# Stepwise changes to an antibody Fv against an ACT domain protein

The starting design was an antibody Fv modelled against an ACT domain-containing protein from Sphingomonadaceae, possibly a single domain of it. All structures and binding effects here were computed, not measured, and may be mistaken.

Target: MSNAVTLRVEAEGSAGLLCRLIGLLAQRDLDIPALEVRSWREGVSEITIMIEGADADAIDIIAARMQRFIGVLTVRKEGL

Starting design: VH: DVQLQESGPGLVKPSQSLSLTCSVTGYSIDYSELWNWIRQFPGNKLEWMGYIYGESPTIYNPSLKNRVSITRDTSKNQFFLKLNSVTAEDTARYYCTRNGSRNPYWGQGTLVTVSA VL: DIVMTQSQKFMSTSVGDRVSITCKASQNIEQDLAWYQQKPGQSPKLLIYSASTRATGVPDRFTGSGSGTDFTLTINNMKSEDLADYFCQQYSEEPDTFGAGTKLELK

Binder residues carry H: or L: for the heavy or light chain, target residues have no prefix, and numbering is sequential along each chain.

The Fv sat over a target helix and the following loop and strand. H:Leu34, H:Tyr51 and H:Tyr53 lay along the helix between Ala63 and Arg68, while L:Leu46, L:Tyr49 and L:Tyr91 covered the Phe69–Ile70 loop. Acidic light-chain residues paired with Arg20 and Arg68, and H:Asp30 with Arg76. Each step was made on, and compared with, the best design so far, called the incumbent.

## Step 1. H:Asn99

In CDR-H3, H: asparagine 99 was changed to glutamine. The asparagine had hydrogen-bonded to the backbone of Gln67. Predicted affinity was lower, and the change was dropped. The variant could not be placed reliably, so the reason is uncertain, but the longer amide may have fitted poorly.

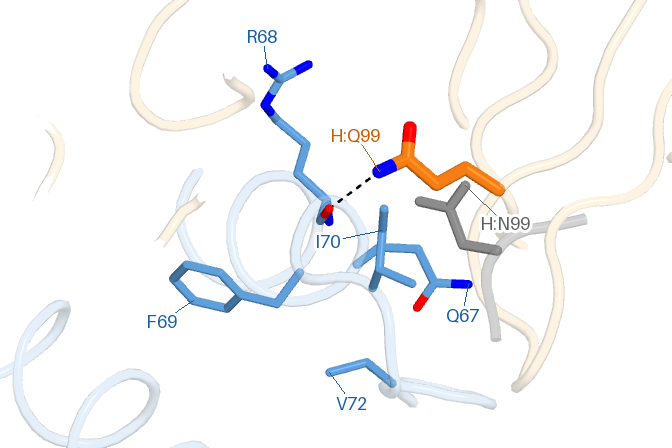
H: asparagine 99 to glutamine near Gln67, Arg68 and Phe69, with the old side chain gray, the new one orange and target residues blue. Dashes in these pictures mark polar contacts in a single prediction; the text counts only contacts that most of the models share.

## Step 2. H:Leu34

H: leucine 34, which rested against Gln67 and Arg68 from CDR-H1, was changed to phenylalanine. The variant was predicted to bind far more weakly and was discarded. No dependable binding arrangement emerged; a rigid ring was probably too bulky this close to the helix.

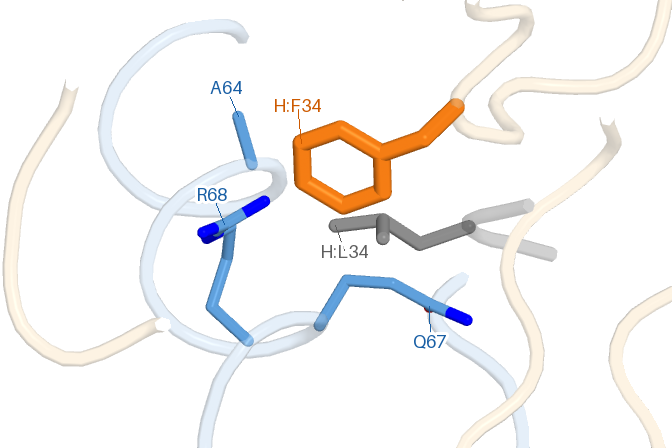
H: leucine 34 to phenylalanine, with Ala64, Gln67 and Arg68.

## Step 3. H:Ser101

H: serine 101 to glycine removed a CDR-H3 side chain from a position that only grazed Glu12, Ile70, Gly71 and Leu73. This design was superior by the score and became the incumbent. The glycine itself made little contact, but H:Asn99 gained a hydrogen bond to the Arg68 backbone. Glycine's small size and conformational freedom may have let the loop settle.

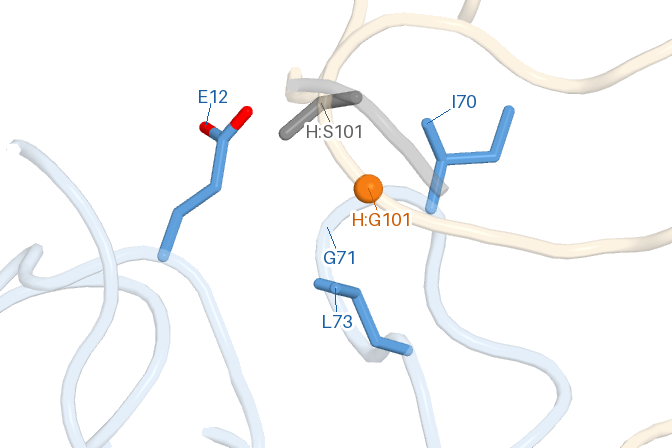
H: serine 101 to glycine, with Glu12, Ile70, Gly71 and Leu73.

## Step 4. H:Asn99

H: asparagine 99, now bonded to the backbones of Gln67 and Arg68, was changed to leucine. The variant was predicted to bind worse and was not kept. Leucine held no lasting contact with the target, although H:Tyr51 reached Ala64. Similar in size to asparagine but unable to donate side-chain hydrogen bonds, it was probably a poor partner for the end of the helix.

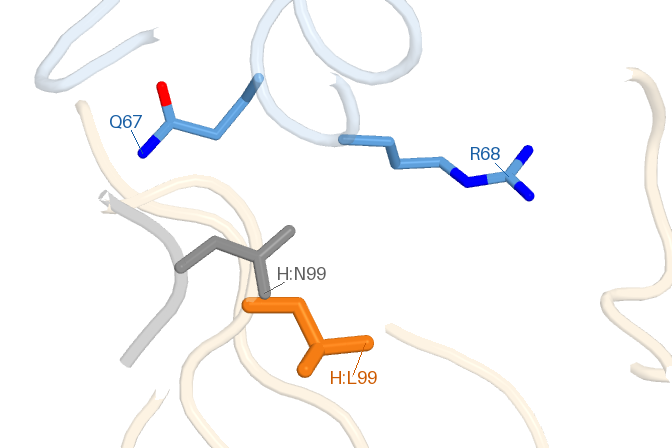
H: asparagine 99 to leucine, with Gln67 and Arg68.

## Step 5. H:Leu34 and H:Gly100

H: leucine 34 to tyrosine was combined with H: glycine 100 to serine. The leucine had lain against Gln67 and Arg68, and the CDR-H3 glycine had brushed the stretch from Ile70 to Leu73. Predicted affinity was far lower, and the incumbent stood. The modelled complex was too uncertain to read contacts from. Step 2 made the aromatic ring a plausible cause, but the two effects could not be separated.

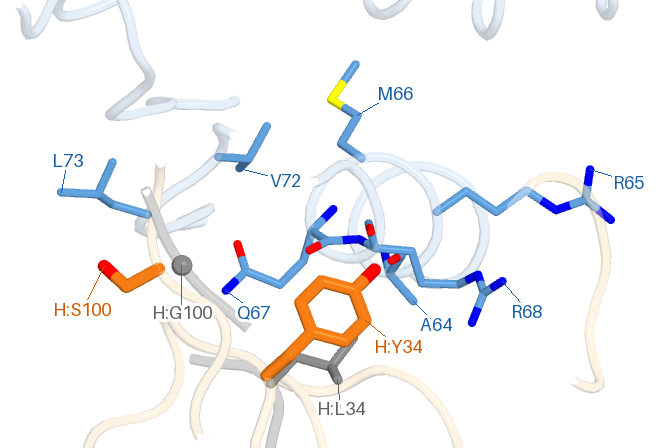
H: leucine 34 to tyrosine and H: glycine 100 to serine, overlaid on the earlier design's pose, with Gln67, Arg68, Val72 and Leu73.

## Step 6. L:Glu30

In CDR-L1, L: glutamate 30 was changed to phenylalanine. The glutamate had formed a salt bridge with Arg20. The variant was predicted to bind more tightly and became the incumbent.

The ring lay against Arg20, plausibly because an aromatic face suits arginine's flat, charged group and L:Asp32 already supplied a countercharge. The wider interface also shifted. H:Gly101 formed backbone-to-backbone hydrogen bonds with Gly71 and Val72, and H:Tyr51 met Ala64, while H:Asp30 lost Arg76 and H:Ser32 lost Thr74 and Val75. The benefit may therefore not have been purely local.

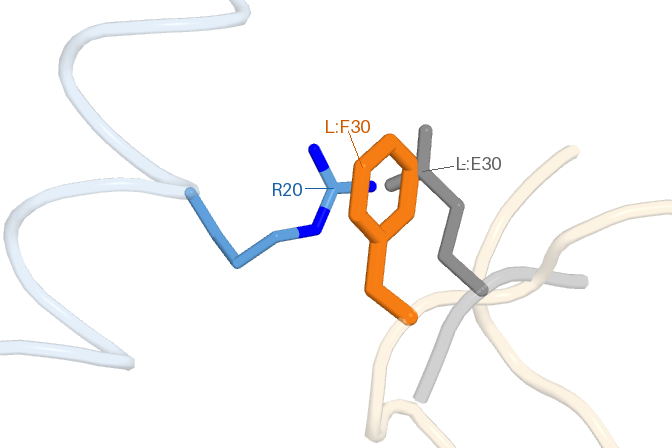
L: glutamate 30 to phenylalanine, with Arg20.

## Step 7. H:Ser32

H: serine 32, a CDR-H1 residue by now only skimming Gln67, was changed to asparagine. Predicted affinity was essentially unchanged, so serine stayed. The new residue hydrogen-bonded to Gln67 through its backbone, a contact that apparently added little.

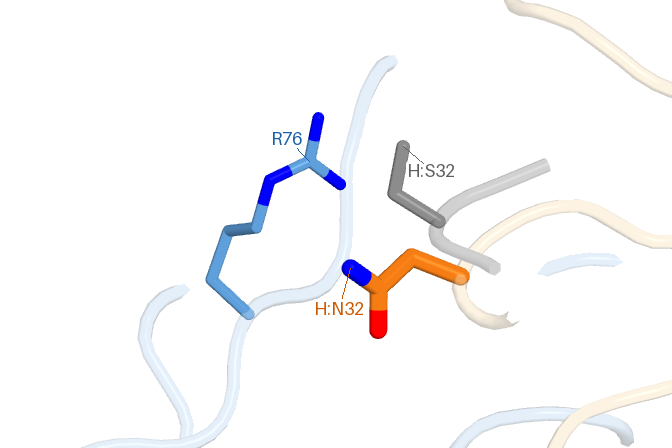
H: serine 32 to asparagine, with Arg76.

## Step 8. L:Glu94

L: glutamate 94 to leucine altered a CDR-L3 residue that both lay against Arg68 and formed a salt bridge with it. The result was inferior by the score and was set aside. Leucine preserved the close contact but not the charge pair, which probably mattered in this background, with the basic Arg65 also nearby.

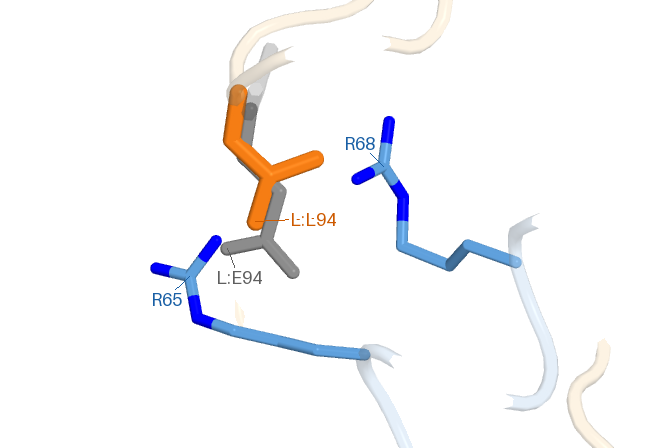
L: glutamate 94 to leucine, with Arg65 and Arg68.

## Step 9. H:Ile59 and L:Glu94

H: isoleucine 59 to glutamate, in CDR-H2, was paired with L: glutamate 94 to leucine. The isoleucine had no stable target contact, whereas the glutamate engaged Arg68 by contact and charge. The pair was predicted to bind better, and both changes entered the incumbent.

H:Glu59 formed a salt bridge with Arg65, and L:Leu94 lay against Arg68. H:Pro57 gained Asp60 and Ile61, L:Ser92 bonded to Arg20 through its backbone, and H:Tyr51 left Arg68. Since the leucine alone had been unfavorable, adding H:Glu59 made the difference, probably by moving the negative charge to a more useful place. It was not tested alone.

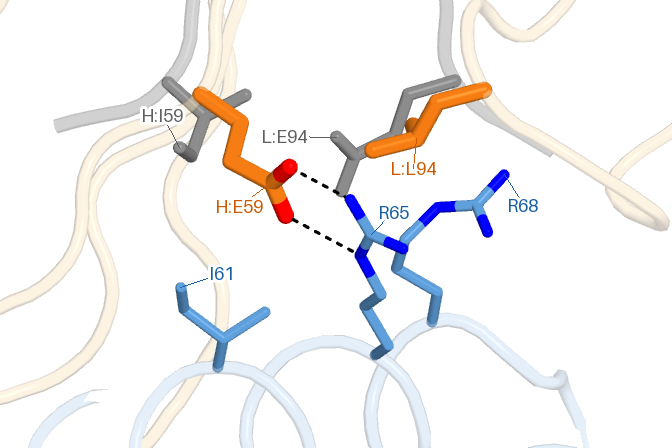
H: isoleucine 59 to glutamate and L: glutamate 94 to leucine, with Ile61, Arg65 and Arg68.

## Step 10. H:Pro57

H: proline 57, resting on Asp60 and Ile61 from CDR-H2, was changed to valine. The designs were about level by the score, and proline was retained. Valine touched the same residues, and new contacts from H:Ser32, H:Tyr51 and H:Tyr53 brought no net gain. Either compact nonpolar side chain seemed adequate.

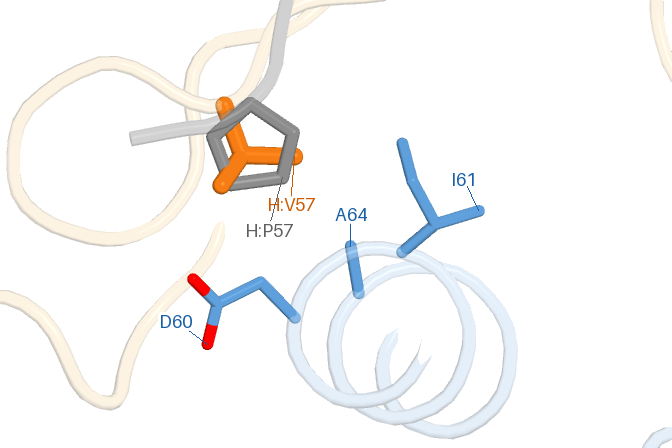
H: proline 57 to valine, with Asp60, Ile61 and Ala64.

## Step 11. L:Leu94

L: leucine 94, which lay against Arg68, was changed to tyrosine. Predicted affinity was lower, and leucine remained. Tyrosine also contacted Arg68, and L:Tyr91 gained a backbone hydrogen bond to it, so the contacts did not explain the loss. The ring's success beside Arg20 did not transfer to this arginine.

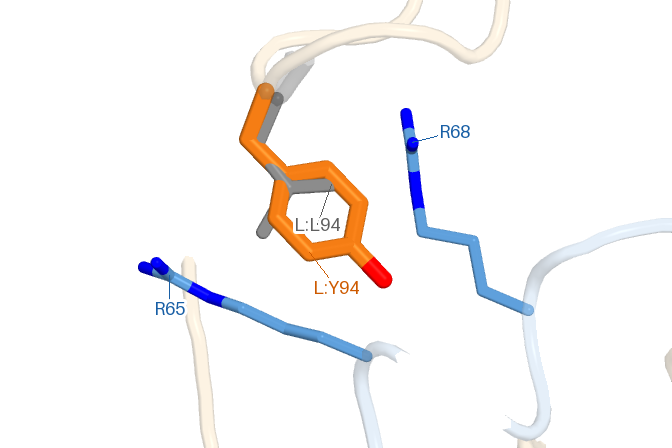
L: leucine 94 to tyrosine, with Arg65 and Arg68.

## Step 12. L:Asp32

In CDR-L1, L: aspartate 32 was changed to threonine. The aspartate had paired with Arg20 and touched Phe69. The variant was predicted to bind about as well and was not adopted. Threonine lay against both residues, while L:Ser92 lost its hydrogen bonds to Arg20. Close contact may have offset the missing polar interactions.

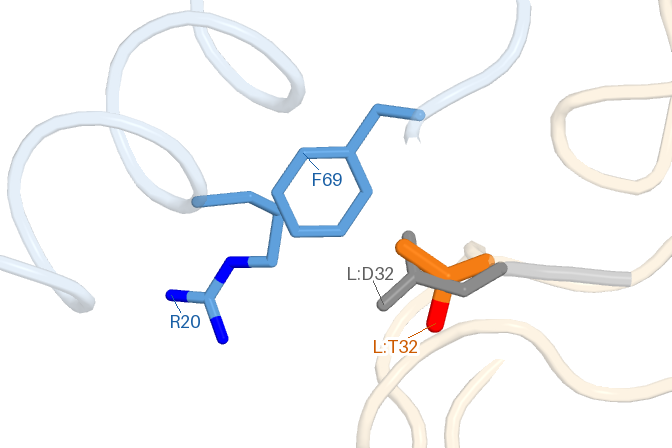
L: aspartate 32 to threonine, with Arg20 and Phe69.

## Step 13. L:Leu94

L: leucine 94 to aspartate placed an acid where the leucine had leaned on Arg68. This variant was predicted to bind more weakly and was rejected. Aspartate formed salt bridges with Arg65 and Arg68, and H:Ser32 gained contacts. However, H:Glu59 lost Arg65, H:Pro57 lost Ile61 and H:Gly101 lost its bond to Val72. The two acids may have competed for the same site.

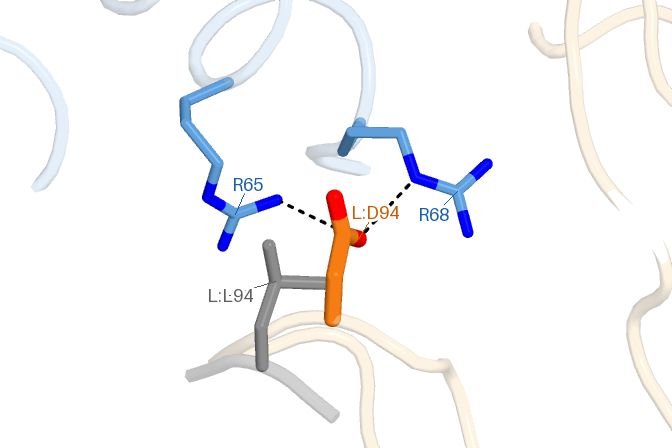
L: leucine 94 to aspartate, with Arg65 and Arg68.

## Step 14. H:Gly100 and H:Arg102

H: glycine 100 to arginine accompanied H: arginine 102 to serine in CDR-H3. The glycine had lightly touched Gln67 and Val72, and the arginine lay against Glu12 in a salt bridge. The combination was inferior by the score, and neither change was kept. H:Arg100 contacted Leu73, H:Ser102 hydrogen-bonded to Glu12, and L:Tyr49 exchanged Glu12 for Gly71. A weaker hold on Glu12 was a plausible cause, though neither change was isolated.

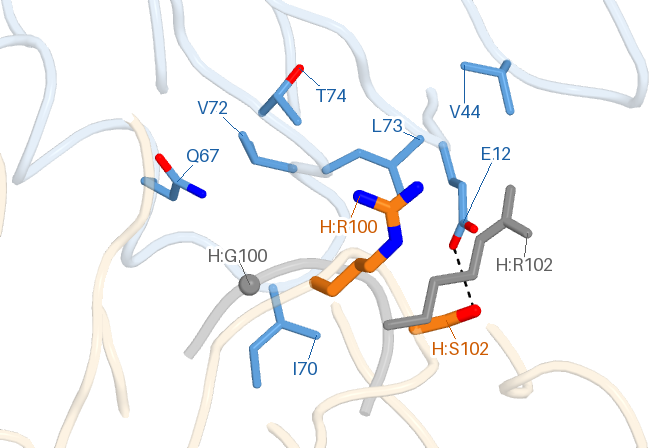
H: glycine 100 to arginine and H: arginine 102 to serine, with Glu12, Gln67, Val72 and Leu73.

## Step 15. H:Ser32

H: serine 32, in marginal contact with Gln67, was changed to lysine. Predicted affinity hardly moved, and the incumbent was retained. Lysine found no consistent partner, although L:Tyr91 gained a backbone bond to Arg68. Together with step 7, this suggested a tolerant position at the interface edge.

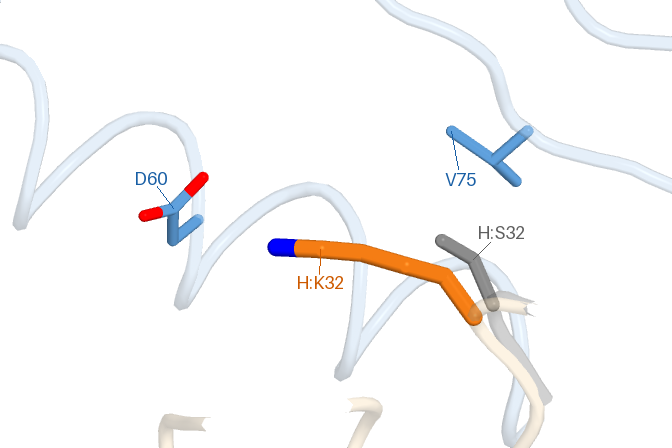
H: serine 32 to lysine, with Asp60 and Val75.

## Step 16. L:Leu94

L: leucine 94, in contact with Arg68, was changed to glutamate, the starting residue. The variant was predicted to bind worse, so leucine stayed. Glutamate recovered its salt bridge and H:Tyr51 returned to Arg68, but H:Glu59 again lost Arg65, and L:Ser92 lost its backbone bond to Arg20. With steps 8, 9 and 13, this suggested that an acid helped here only while H:Glu59 was absent.

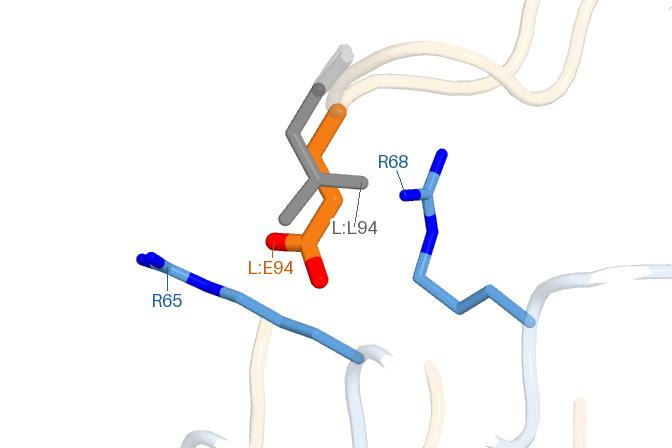
L: leucine 94 to glutamate, with Arg65 and Arg68.

## Step 17. H:Asn99

H: asparagine 99, which now only grazed Gln67 and Arg68, was changed to glutamate. Predicted affinity was lower, and the change was dropped. Glutamate scarcely reached Gln67, while H:Tyr51 and H:Tyr53 gained contacts. Lost hydrogen bonds to the target could not explain this result. All three replacements were longer or less polar than asparagine, suggesting that the site suited a short, neutral, polar group.

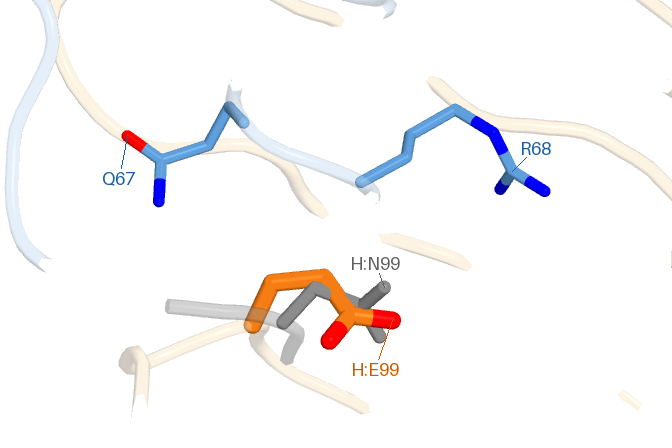
H: asparagine 99 to glutamate, with Gln67 and Arg68.

## Step 18. H:Tyr51

H: tyrosine 51, which lay against Ala64 from CDR-H2, was changed to leucine. The variant was predicted to bind more weakly and was not retained. Leucine contacted Arg68 instead. H:Tyr53, H:Ser56 and H:Asn99 gained contacts, but H:Pro57 lost Asp60 and Ile61, and H:Gly101 lost its bond to Val72. The larger ring may have helped seat the heavy chain along the helix.

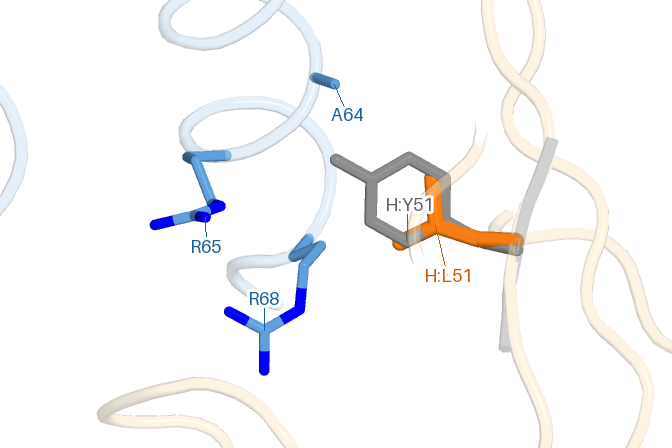
H: tyrosine 51 to leucine, with Ala64, Arg65 and Arg68.

## The resulting design

The best design was that of step 9, carrying H:Glu59, H:Gly101, L:Phe30 and L:Leu94. It was far superior to the start by the score, and its interface was modelled with confidence.

Final design: VH: DVQLQESGPGLVKPSQSLSLTCSVTGYSIDYSELWNWIRQFPGNKLEWMGYIYGESPTEYNPSLKNRVSITRDTSKNQFFLKLNSVTAEDTARYYCTRNGGRNPYWGQGTLVTVSA VL: DIVMTQSQKFMSTSVGDRVSITCKASQNIFQDLAWYQQKPGQSPKLLIYSASTRATGVPDRFTGSGSGTDFTLTINNMKSEDLADYFCQQYSELPDTFGAGTKLELK

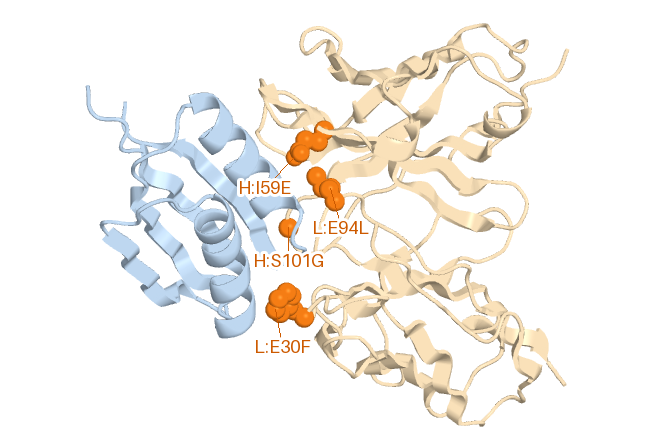
The whole final complex, with the target pale blue, the binder pale orange and side chains that differ from the start as orange spheres.

## What the predictions favored

Along the Asp60–Arg68 helix, the predictions favored leucine at H:34, tyrosine at H:51 and a compact nonpolar residue at H:57. Arg65 was best served by H:Glu59, combined with L:Leu94 against Arg68, whose charge was met by L:Asp96. Arg20 suited an aromatic ring at L:30, with aspartate or threonine at L:32.

In CDR-H3, the preferred arrangement was asparagine at H:99, glycine at H:101 against the Gly71–Val72 backbone, and arginine at H:102 facing Glu12, although the last was changed only as part of a pair. H:Tyr53 on the helix and L:Leu46, L:Tyr49 and L:Tyr91 over the Phe69–Ile70 loop also carried the interface but were never varied. H:32 tolerated both alternatives tried.

The predictions argued most strongly against an aromatic ring at H:34. They also disfavored longer or nonpolar residues at H:99, leucine at H:51, and tyrosine or an acid at L:94 once H:Glu59 was present. Around this target's arginines, they rewarded well-placed charges and close contact over simply adding salt bridges.